# Mutating a nanobody against RNA polymerase subunit Rpo11

The target is DNA-directed RNA polymerase subunit Rpo11 from a Nitrososphaerales archaeon.

Target sequence: MMPNYLSKKDDVLEVRFVNEDIALADILHHELLKDEKVIFAGVAPSHPLLAENKLIIQSKGDPTKILLRSVERALATIKEMLDKTESILGKRGV

Starting nanobody, numbered sequentially along the chain: QVQLVESGGGLVQAGGSLRLSCAASESISSFKLVGWFRQAPGPEREFVATIDLGYGSKYYRNSVKGRFTISRDNAKNTVYLQMNNMKPEDTAVYYCAANPGEDTILPEKYDYWGQGTQVTVSS

In silico complex, binder last:
């Protein structure tokens, strides 16, 4: 889930993801579309032979900050799911 | 020497429709992206819509999503922008642009540009 390449201009950020699950890109895309400052967000394949996807963001304000808060929201969702699963399973060990 | 020629611009009343055409002097399948940008007086050209000619992906500026549709006709070597429910804010010079590289919405990454066609939406 590591970005390998970034391209930034004042209101546009393009981030490349390699060898990442498409489900993760979908989660981030979903969080970005909820943000009222986002002018455009999209996921594009960037290499047909590699598992590469490019996330493109255009926004009012700093798209890096918008991406970071979208990542934080995605992580919070994942953490909530983890906590519920652990509660159901009675948690690992004492 | 690729040349792009836009047509279909003009005057339309708010709520109306126009279809822009972008005809290429060479096969459009030699490009990765073909799309539309627009420029109102003042600021730089802004992204409107683009189509990835390999994957078929279509990208739209949020403010035009649901109103504008980008499409291609391989037999005519042409890309279209169907603009419905037009608003005065859509008034601009519309440019067709092409890029052989990666998908992008940055105008400086597009190597080929048409001359532009004026679209005016009256209230």
């Amino acid at each position: 889930m590591m970005p390998n390449y970034l391209s930034k201009k004042d209101d546009v950020l393009e981030v490349r993801f390699v060898n990442e699950d498409i489900a993760l890109a979908d989660i981030l895309h979903h969080e970005l579309l909820k943000d009222e400052k986002v002018i455009f967000a999209g996921v594009a394949p960037s290499h047909p032979l590699l598992a590469e996807n490019k996330l493109i963001i255009q926004s009012k304000g700093d798209p890096t900050k918008i991406l970071l808060r979208s990542v934080e929201r995605a992580l919070a969702t994942i953490k909530e799911m983890l906590d519920k699963t652990e509660s159901i399973l009675g948690k690992r060990g004492v | 020497q690729v040349q792009l020629v836009e047509s279909g611009g003009g005057l339309v009343q708010a709520g109306g429709s126009l279809r822009l055409s972008c005809a290429a002097s060479e096969s459009i399948s030699s490009f990765k992206l073909v799309g539309w940008f627009r420029q109102a007086p003042g600021p730089e050209r802004e992204f409107v819509a683009t189509i990835d000619l390999g994957y078929g992906s279509k990208y739209y500026r949020n403010s035009v999503k649901g109103r504008f549709t980008i499409s291609r006709d391989n037999a005519k070597n042409t890309v279209y922008l169907q603009m419905n429910n037009m608003k005065p804010e859509d008034t601009a010079v519309y440019y067709c642009a092409a890029n052989p590289g990666e998908d992008t919405i940055l105008p400086e990454k597009y190597d080929y540009w048409g001359q532009g066609t004026q679209v005016t939406v009256s209230s």

All structures and binding outcomes here are computer predictions, not measurements.

## 1. Y55→F, L106→V, E108→I

Scored against the target, this variant shows a predicted loss in affinity. In the starting design, Y55 in CDR2 rests on target P45, while in CDR3, L106 lies against target K9, V12 and E14, and E108 forms a salt bridge with that lysine. The variant has no reliable pose, so the lost hydroxyl, shorter side chain and missing charge cannot be judged separately. The starting design remains the template, the best design so far.

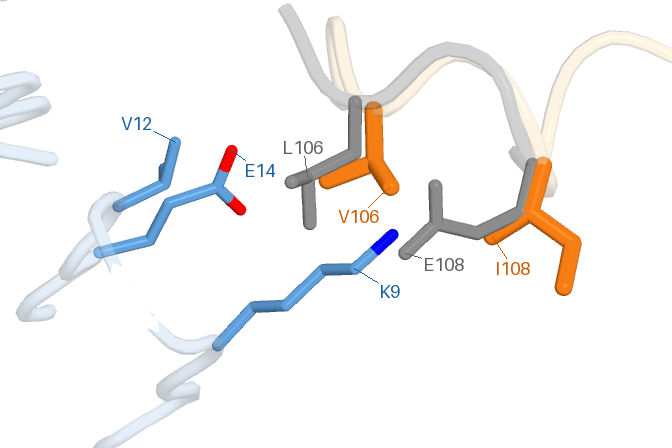
L106→V and E108→I laid onto the template's pose near target K9, V12 and E14, with old side chains gray, new ones orange and target residues blue. Only one of the repeated predictions is pictured each time, with dashes for its possible hydrogen bonds; a bond that most other predictions lack is treated as absent in the text.

## 2. E102→S, T104→R, E108→R

In the computational screen, these CDR3 mutations are predicted to weaken binding. The template's E102 forms salt bridges with target R16 and K54, and T104 hydrogen-bonds to target E14. Trading acids for a more positive loop plausibly suits this basic surface poorly, though the variant's placement is too uncertain to confirm it.

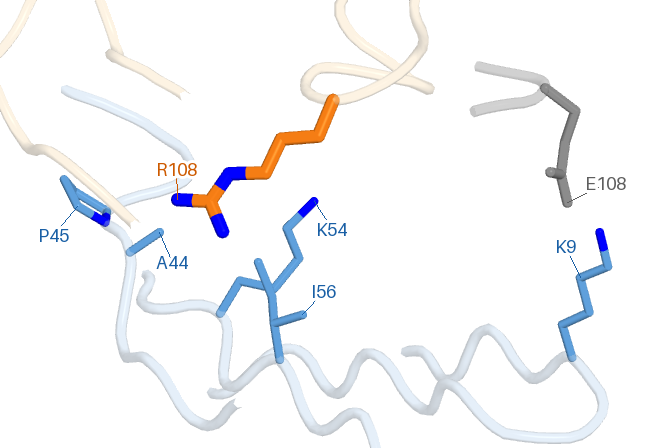
E108→R laid onto the template's pose, with target K9, K54 and I56 among the residues drawn.

## 3. Y55→M, Y59→M, T104→N

The short version for this trio: likely worse binding. The CDR2 tyrosines cover target strand residues, Y55 on P45 and Y59 on F40 and A44. Methionine is hydrophobic but lacks their flat rings, and asparagine changes the geometry available for bonding to target E14. No dependable pose emerges to show which change matters.

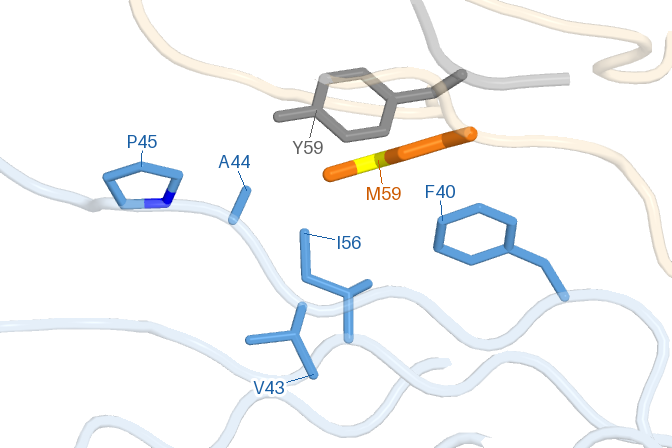
Y59→M beside target F40, V43 and A44.

## 4. G54→I, D103→N, K109→E

Given these mutations, the binder will likely bind the target no differently. Binder positions 54 and 109 make no lasting contact before or after. N103 keeps the aspartate's packing on target A44 and its backbone hydrogen bond to target K54, and adds a bond to the target's P45 backbone. The charge at 103 therefore looks dispensable, but the template stays unchanged.

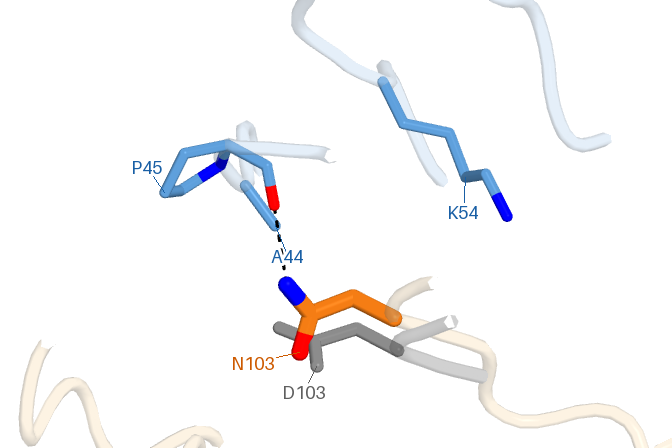
D103→N with target A44, P45 and K54.

## 5. D52→Y

Variant D52→Y, modelled against the target, loses affinity. D52 in CDR2 has no stable target contact, and the tyrosine variant cannot be placed with confidence. The contacts do not explain the loss on this template.

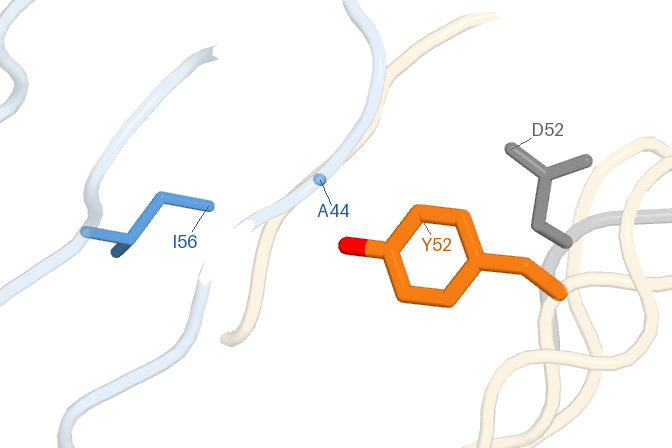
D52→Y near target A44 and I56.

## 6. Y59→R, I105→Y, L106→V

The screen predicts that this combination weakens binding. The template's I105, in CDR3, nestles among target V12, F40, I56 and Q58, a largely hydrophobic strand surface. Tyrosine may be too bulky there, arginine may suit target F40 and A44 poorly, or valine may fall short of leucine's reach. Without a trustworthy pose, these remain guesses.

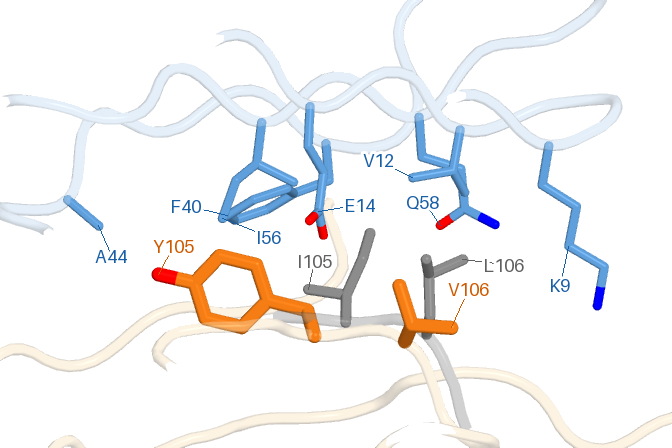
I105→Y and L106→V laid onto the template's pose near target V12, F40, I56 and Q58.

## 7. L53→I, S57→T, D103→F

In short, for these mutations: likely far better binding. Binder positions 53 and 57, in CDR2, stay clear of the target. F103 keeps the backbone bond to target K54 and extends its packing from target A44 to F40 and I56. A ring on this hydrophobic patch is the most plausible source of the gain, although it is not tested alone.

Elsewhere, binder Y59 gains a hydrogen bond to the target's V43 backbone, while binder N62 loses one to target I39 and I105 leaves target V12. All three mutations enter the template.

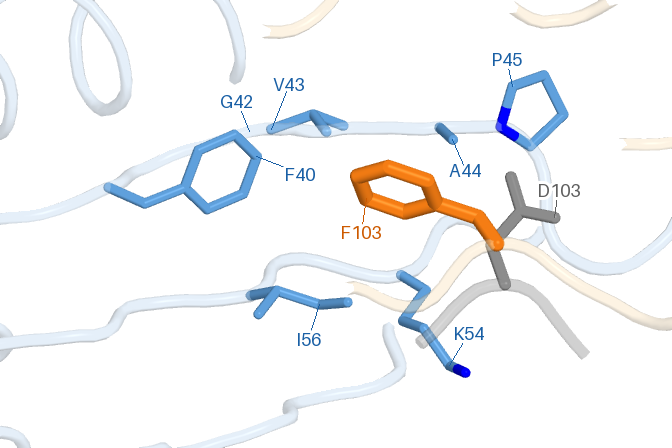
D103→F among target F40, A44, K54 and I56.

## 8. E108→S

With E108→S, the binder will likely bind about as well as the template. The salt bridge to target K9 gives way to a glancing contact. That ion pair seems to contribute little, perhaps because water competes for both charges. The template keeps E108.

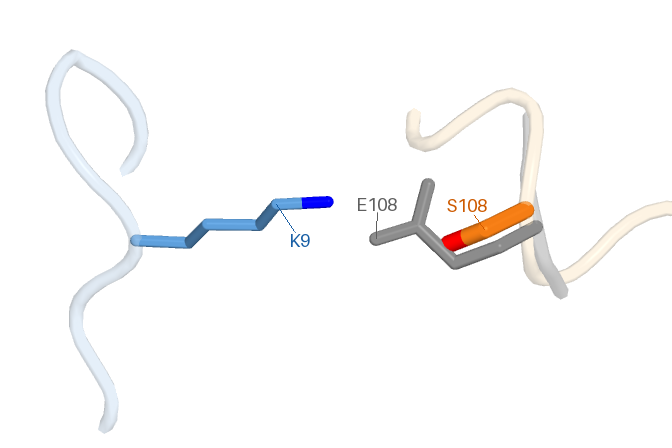
E108→S beside target K9.

## 9. K32→N, P100→R, K109→D

Scored against the target, this variant shows a predicted gain in affinity. None of these positions, 32 in CDR1 or 100 and 109 in CDR3, holds a steady contact before or after. New packing appears elsewhere: binder Y59 on target A44, E102 on target S46 and F103 on target K54. The effect may be indirect, through loop shape or overall charge. All three mutations are carried forward.

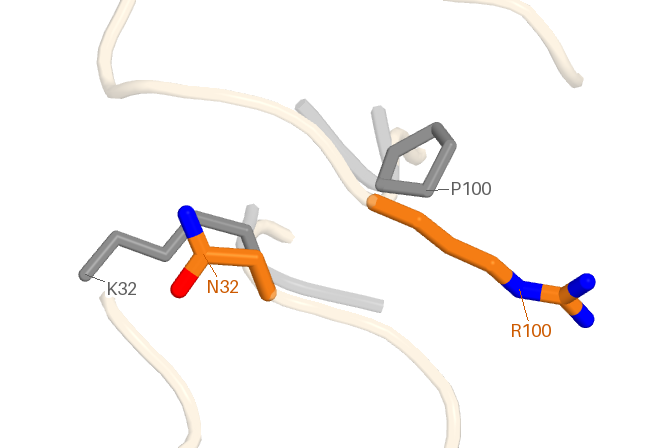
K32→N and P100→R, with no target residue close enough to be drawn.

## 10. Y55→T, E102→W, F103→E

In the screen, these mutations are predicted to weaken binding sharply, and no credible pose remains. Threonine removes the ring lying on target P45, tryptophan cannot form the salt bridges to target R16 and K54, and glutamate brings charge to the patch of target F40, A44 and I56. Any of these could contribute.

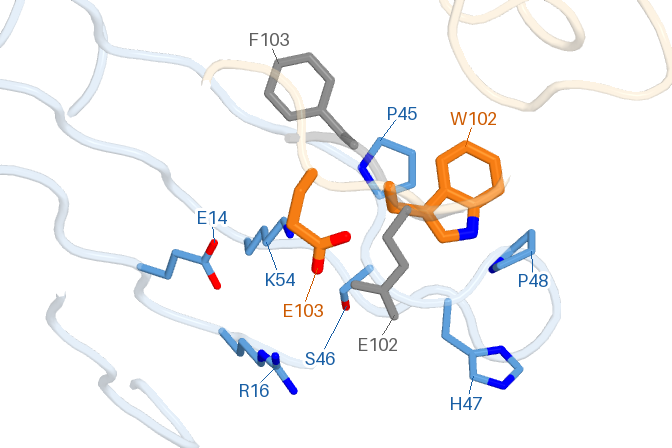
E102→W and F103→E with target E14, R16, S46 and K54.

## 11. Y59→A

The short version for Y59→A: likely worse binding. Alanine still touches target F40 but loses the packing on target A44 and the hydrogen bond to the target's V43 backbone. Binder Y55 also comes away from target P45. A methyl group may be too small to support this side of the interface.

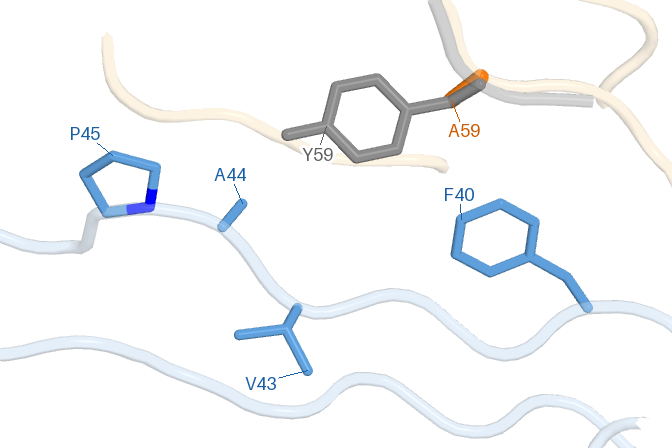
Y59→A with target F40, V43, A44 and P45.

## 12. Y59→V

If the binder is given Y59→V, it will likely bind no differently. Like alanine, valine retains only the contact with target F40, so the tyrosine's hydrogen bond appears optional. Here, however, binder T57 reaches target A44, N32 meets target P48, and the R100 backbone bonds to target H47. Valine's extra bulk and these adjustments may compensate. The template keeps Y59.

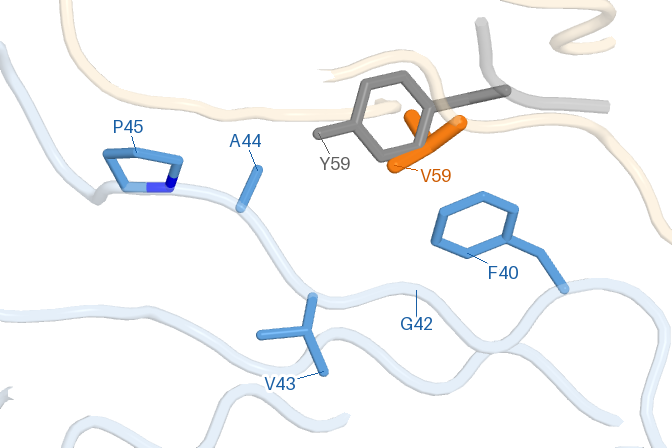
Y59→V with target F40, V43 and A44.

## 13. T57→S, K58→L, E108→S

Modelled against the target, this variant shows no change in affinity. Binder positions 57 and 58 remain out of contact, and S108 replaces the salt bridge to target K9 with a hydrogen bond. Binder I105 regains target V12 as F103 loses its packing on target K54. None of the mutations is kept.

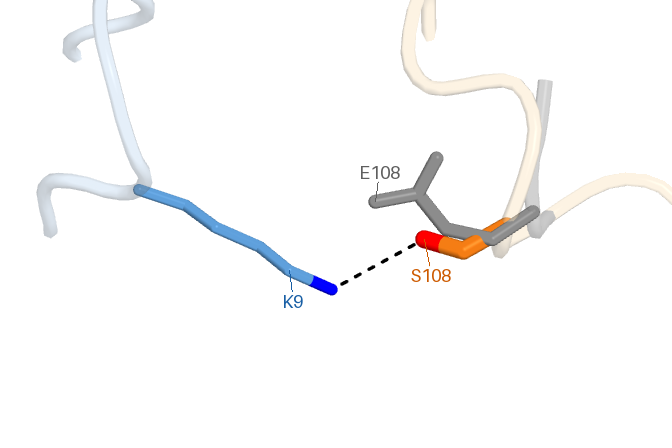
E108→S next to target K9.

## 14. D52→Y

On the current template, D52→Y is predicted to strengthen binding. Where aspartate made no steady contact, tyrosine lies against target A44, P45 and P48 and hydrogen-bonds to the backbone of target P45, S46 and H47. A ring with a polar tip suits this junction of strand and loop. Binder N32 and Y55 also settle on target P48, although F103 gives up packing on target F40 and K54.

The same mutation was unfavorable in variant 5. The mutations adopted since then presumably set up a pose that can use the tyrosine. Y52 joins the template.

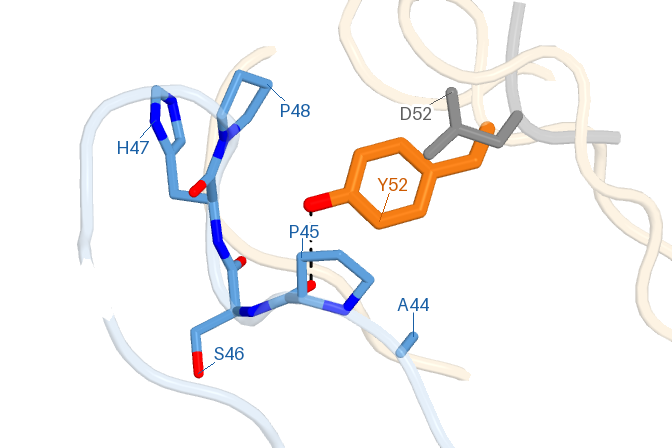
D52→Y along target A44, P45, S46, H47 and P48.

## 15. Y52→R, Y55→F, G101→N

In short, for this set: likely worse binding. R52 touches only target P45, without the tyrosine's backbone bonds, and F55 no longer rests on target P45 or P48. Binder position 101 just grazes target H47 either way. The loosened CDR2 grip probably accounts for the loss, though its two mutations cannot be separated.

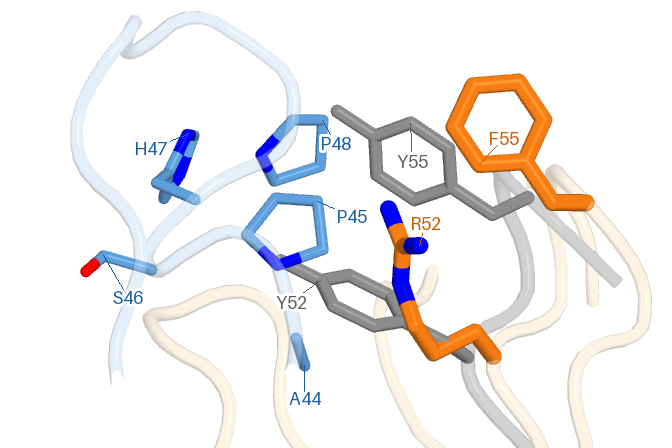
Y52→R and Y55→F beside the target stretch from A44 to P48.

## 16. Y52→W, R100→K, F103→Y

Given these mutations, the binder will likely bind the target worse. W52 keeps only the packing on target P48, and binder Y55 loses that proline. Position 100 still only brushes target H47. Y103 adds packing on target F40, G42 and K54, plus a bond to the G42 backbone. Those additions do not rescue the variant, perhaps because tryptophan cannot reproduce Y52's hydrogen bonds.

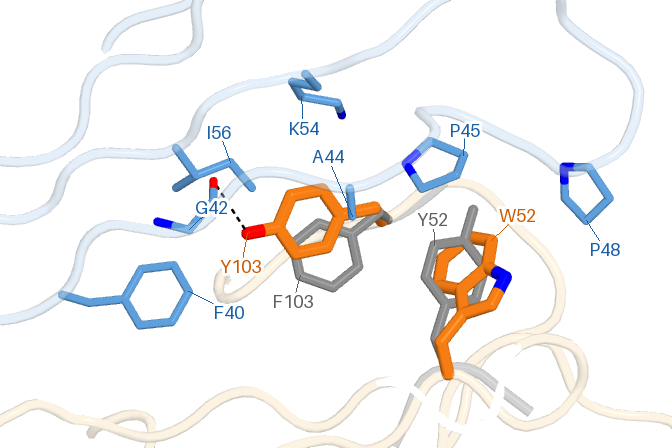
F103→Y and Y52→W with target F40, G42, A44, P48 and I56.

## 17. G54→V

Variant G54→V, scored against the target, leaves predicted affinity unchanged. Valine reaches target P48, which glycine did not, but binder Y52 loses its bond to the target's S46 backbone. The two effects may cancel, and the template keeps glycine.

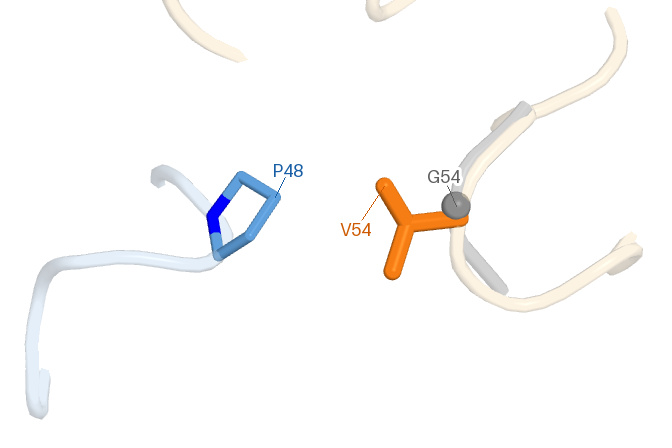
G54→V beside target P48.

## 18. E108→S

The screen predicts that E108→S leaves binding unchanged. Serine hydrogen-bonds to target K9 in place of the salt bridge, and binder L106 slips off target K8. As in variants 8 and 13, the charge appears unnecessary, and the template stands.

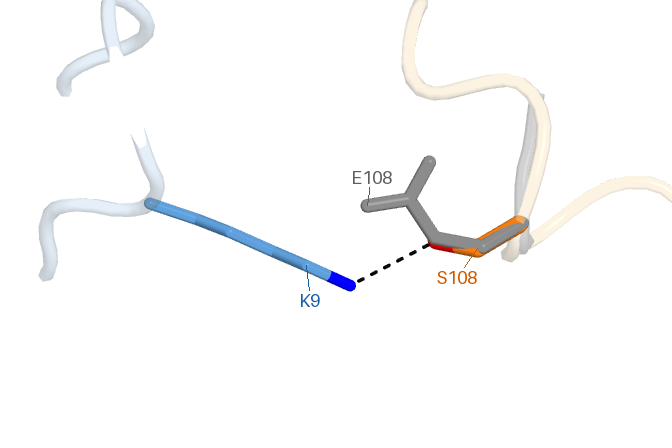
E108→S with target K9.

## What the predictions favor

The best design is variant 14, which is predicted to bind far better than the start and has a confidently modelled interface. It carries K32→N, D52→Y, L53→I, S57→T, P100→R, D103→F and K109→D.

Final sequence: QVQLVESGGGLVQAGGSLRLSCAASESISSFNLVGWFRQAPGPEREFVATIYIGYGTKYYRNSVKGRFTISRDNAKNTVYLQMNNMKPEDTAVYYCAANRGEFTILPEDYDYWGQGTQVTVSS

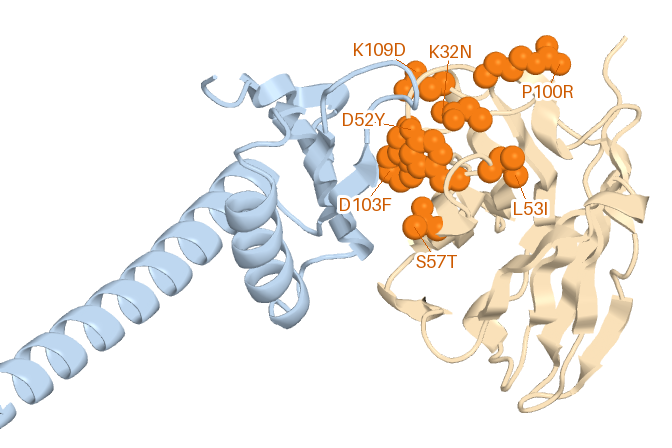
The final complex, with the target pale blue, the binder pale orange and side chains that differ from the start shown as orange spheres.

The predictions favor hydrophobic cover for the target's strands: an aromatic ring at binder 103 over target A44 and I56, and isoleucine at 105 against target F40, I56 and Q58. Position 59 seems to need some bulk against target F40, with tyrosine or valine preferred to alanine. Binder framework residues F47, R61 and N62 complete this side at target V38 to F40, but were never varied.

Along target P45 to P48, the predictions favor tyrosine at binder 52, pairing ring packing with hydrogen bonds to the backbone, though only on the later template. Y55 supports it on the target's prolines. Binder E102 pairs with target R16 and K54 despite the nearby target acids E14 and E52, whereas serine serves as well as glutamate at binder 108.

The changes to avoid are alanine at 59 and, more tentatively because they came with other mutations, arginine or tryptophan at 52, glutamate at 103, and replacements of Y55, E102, I105 or L106.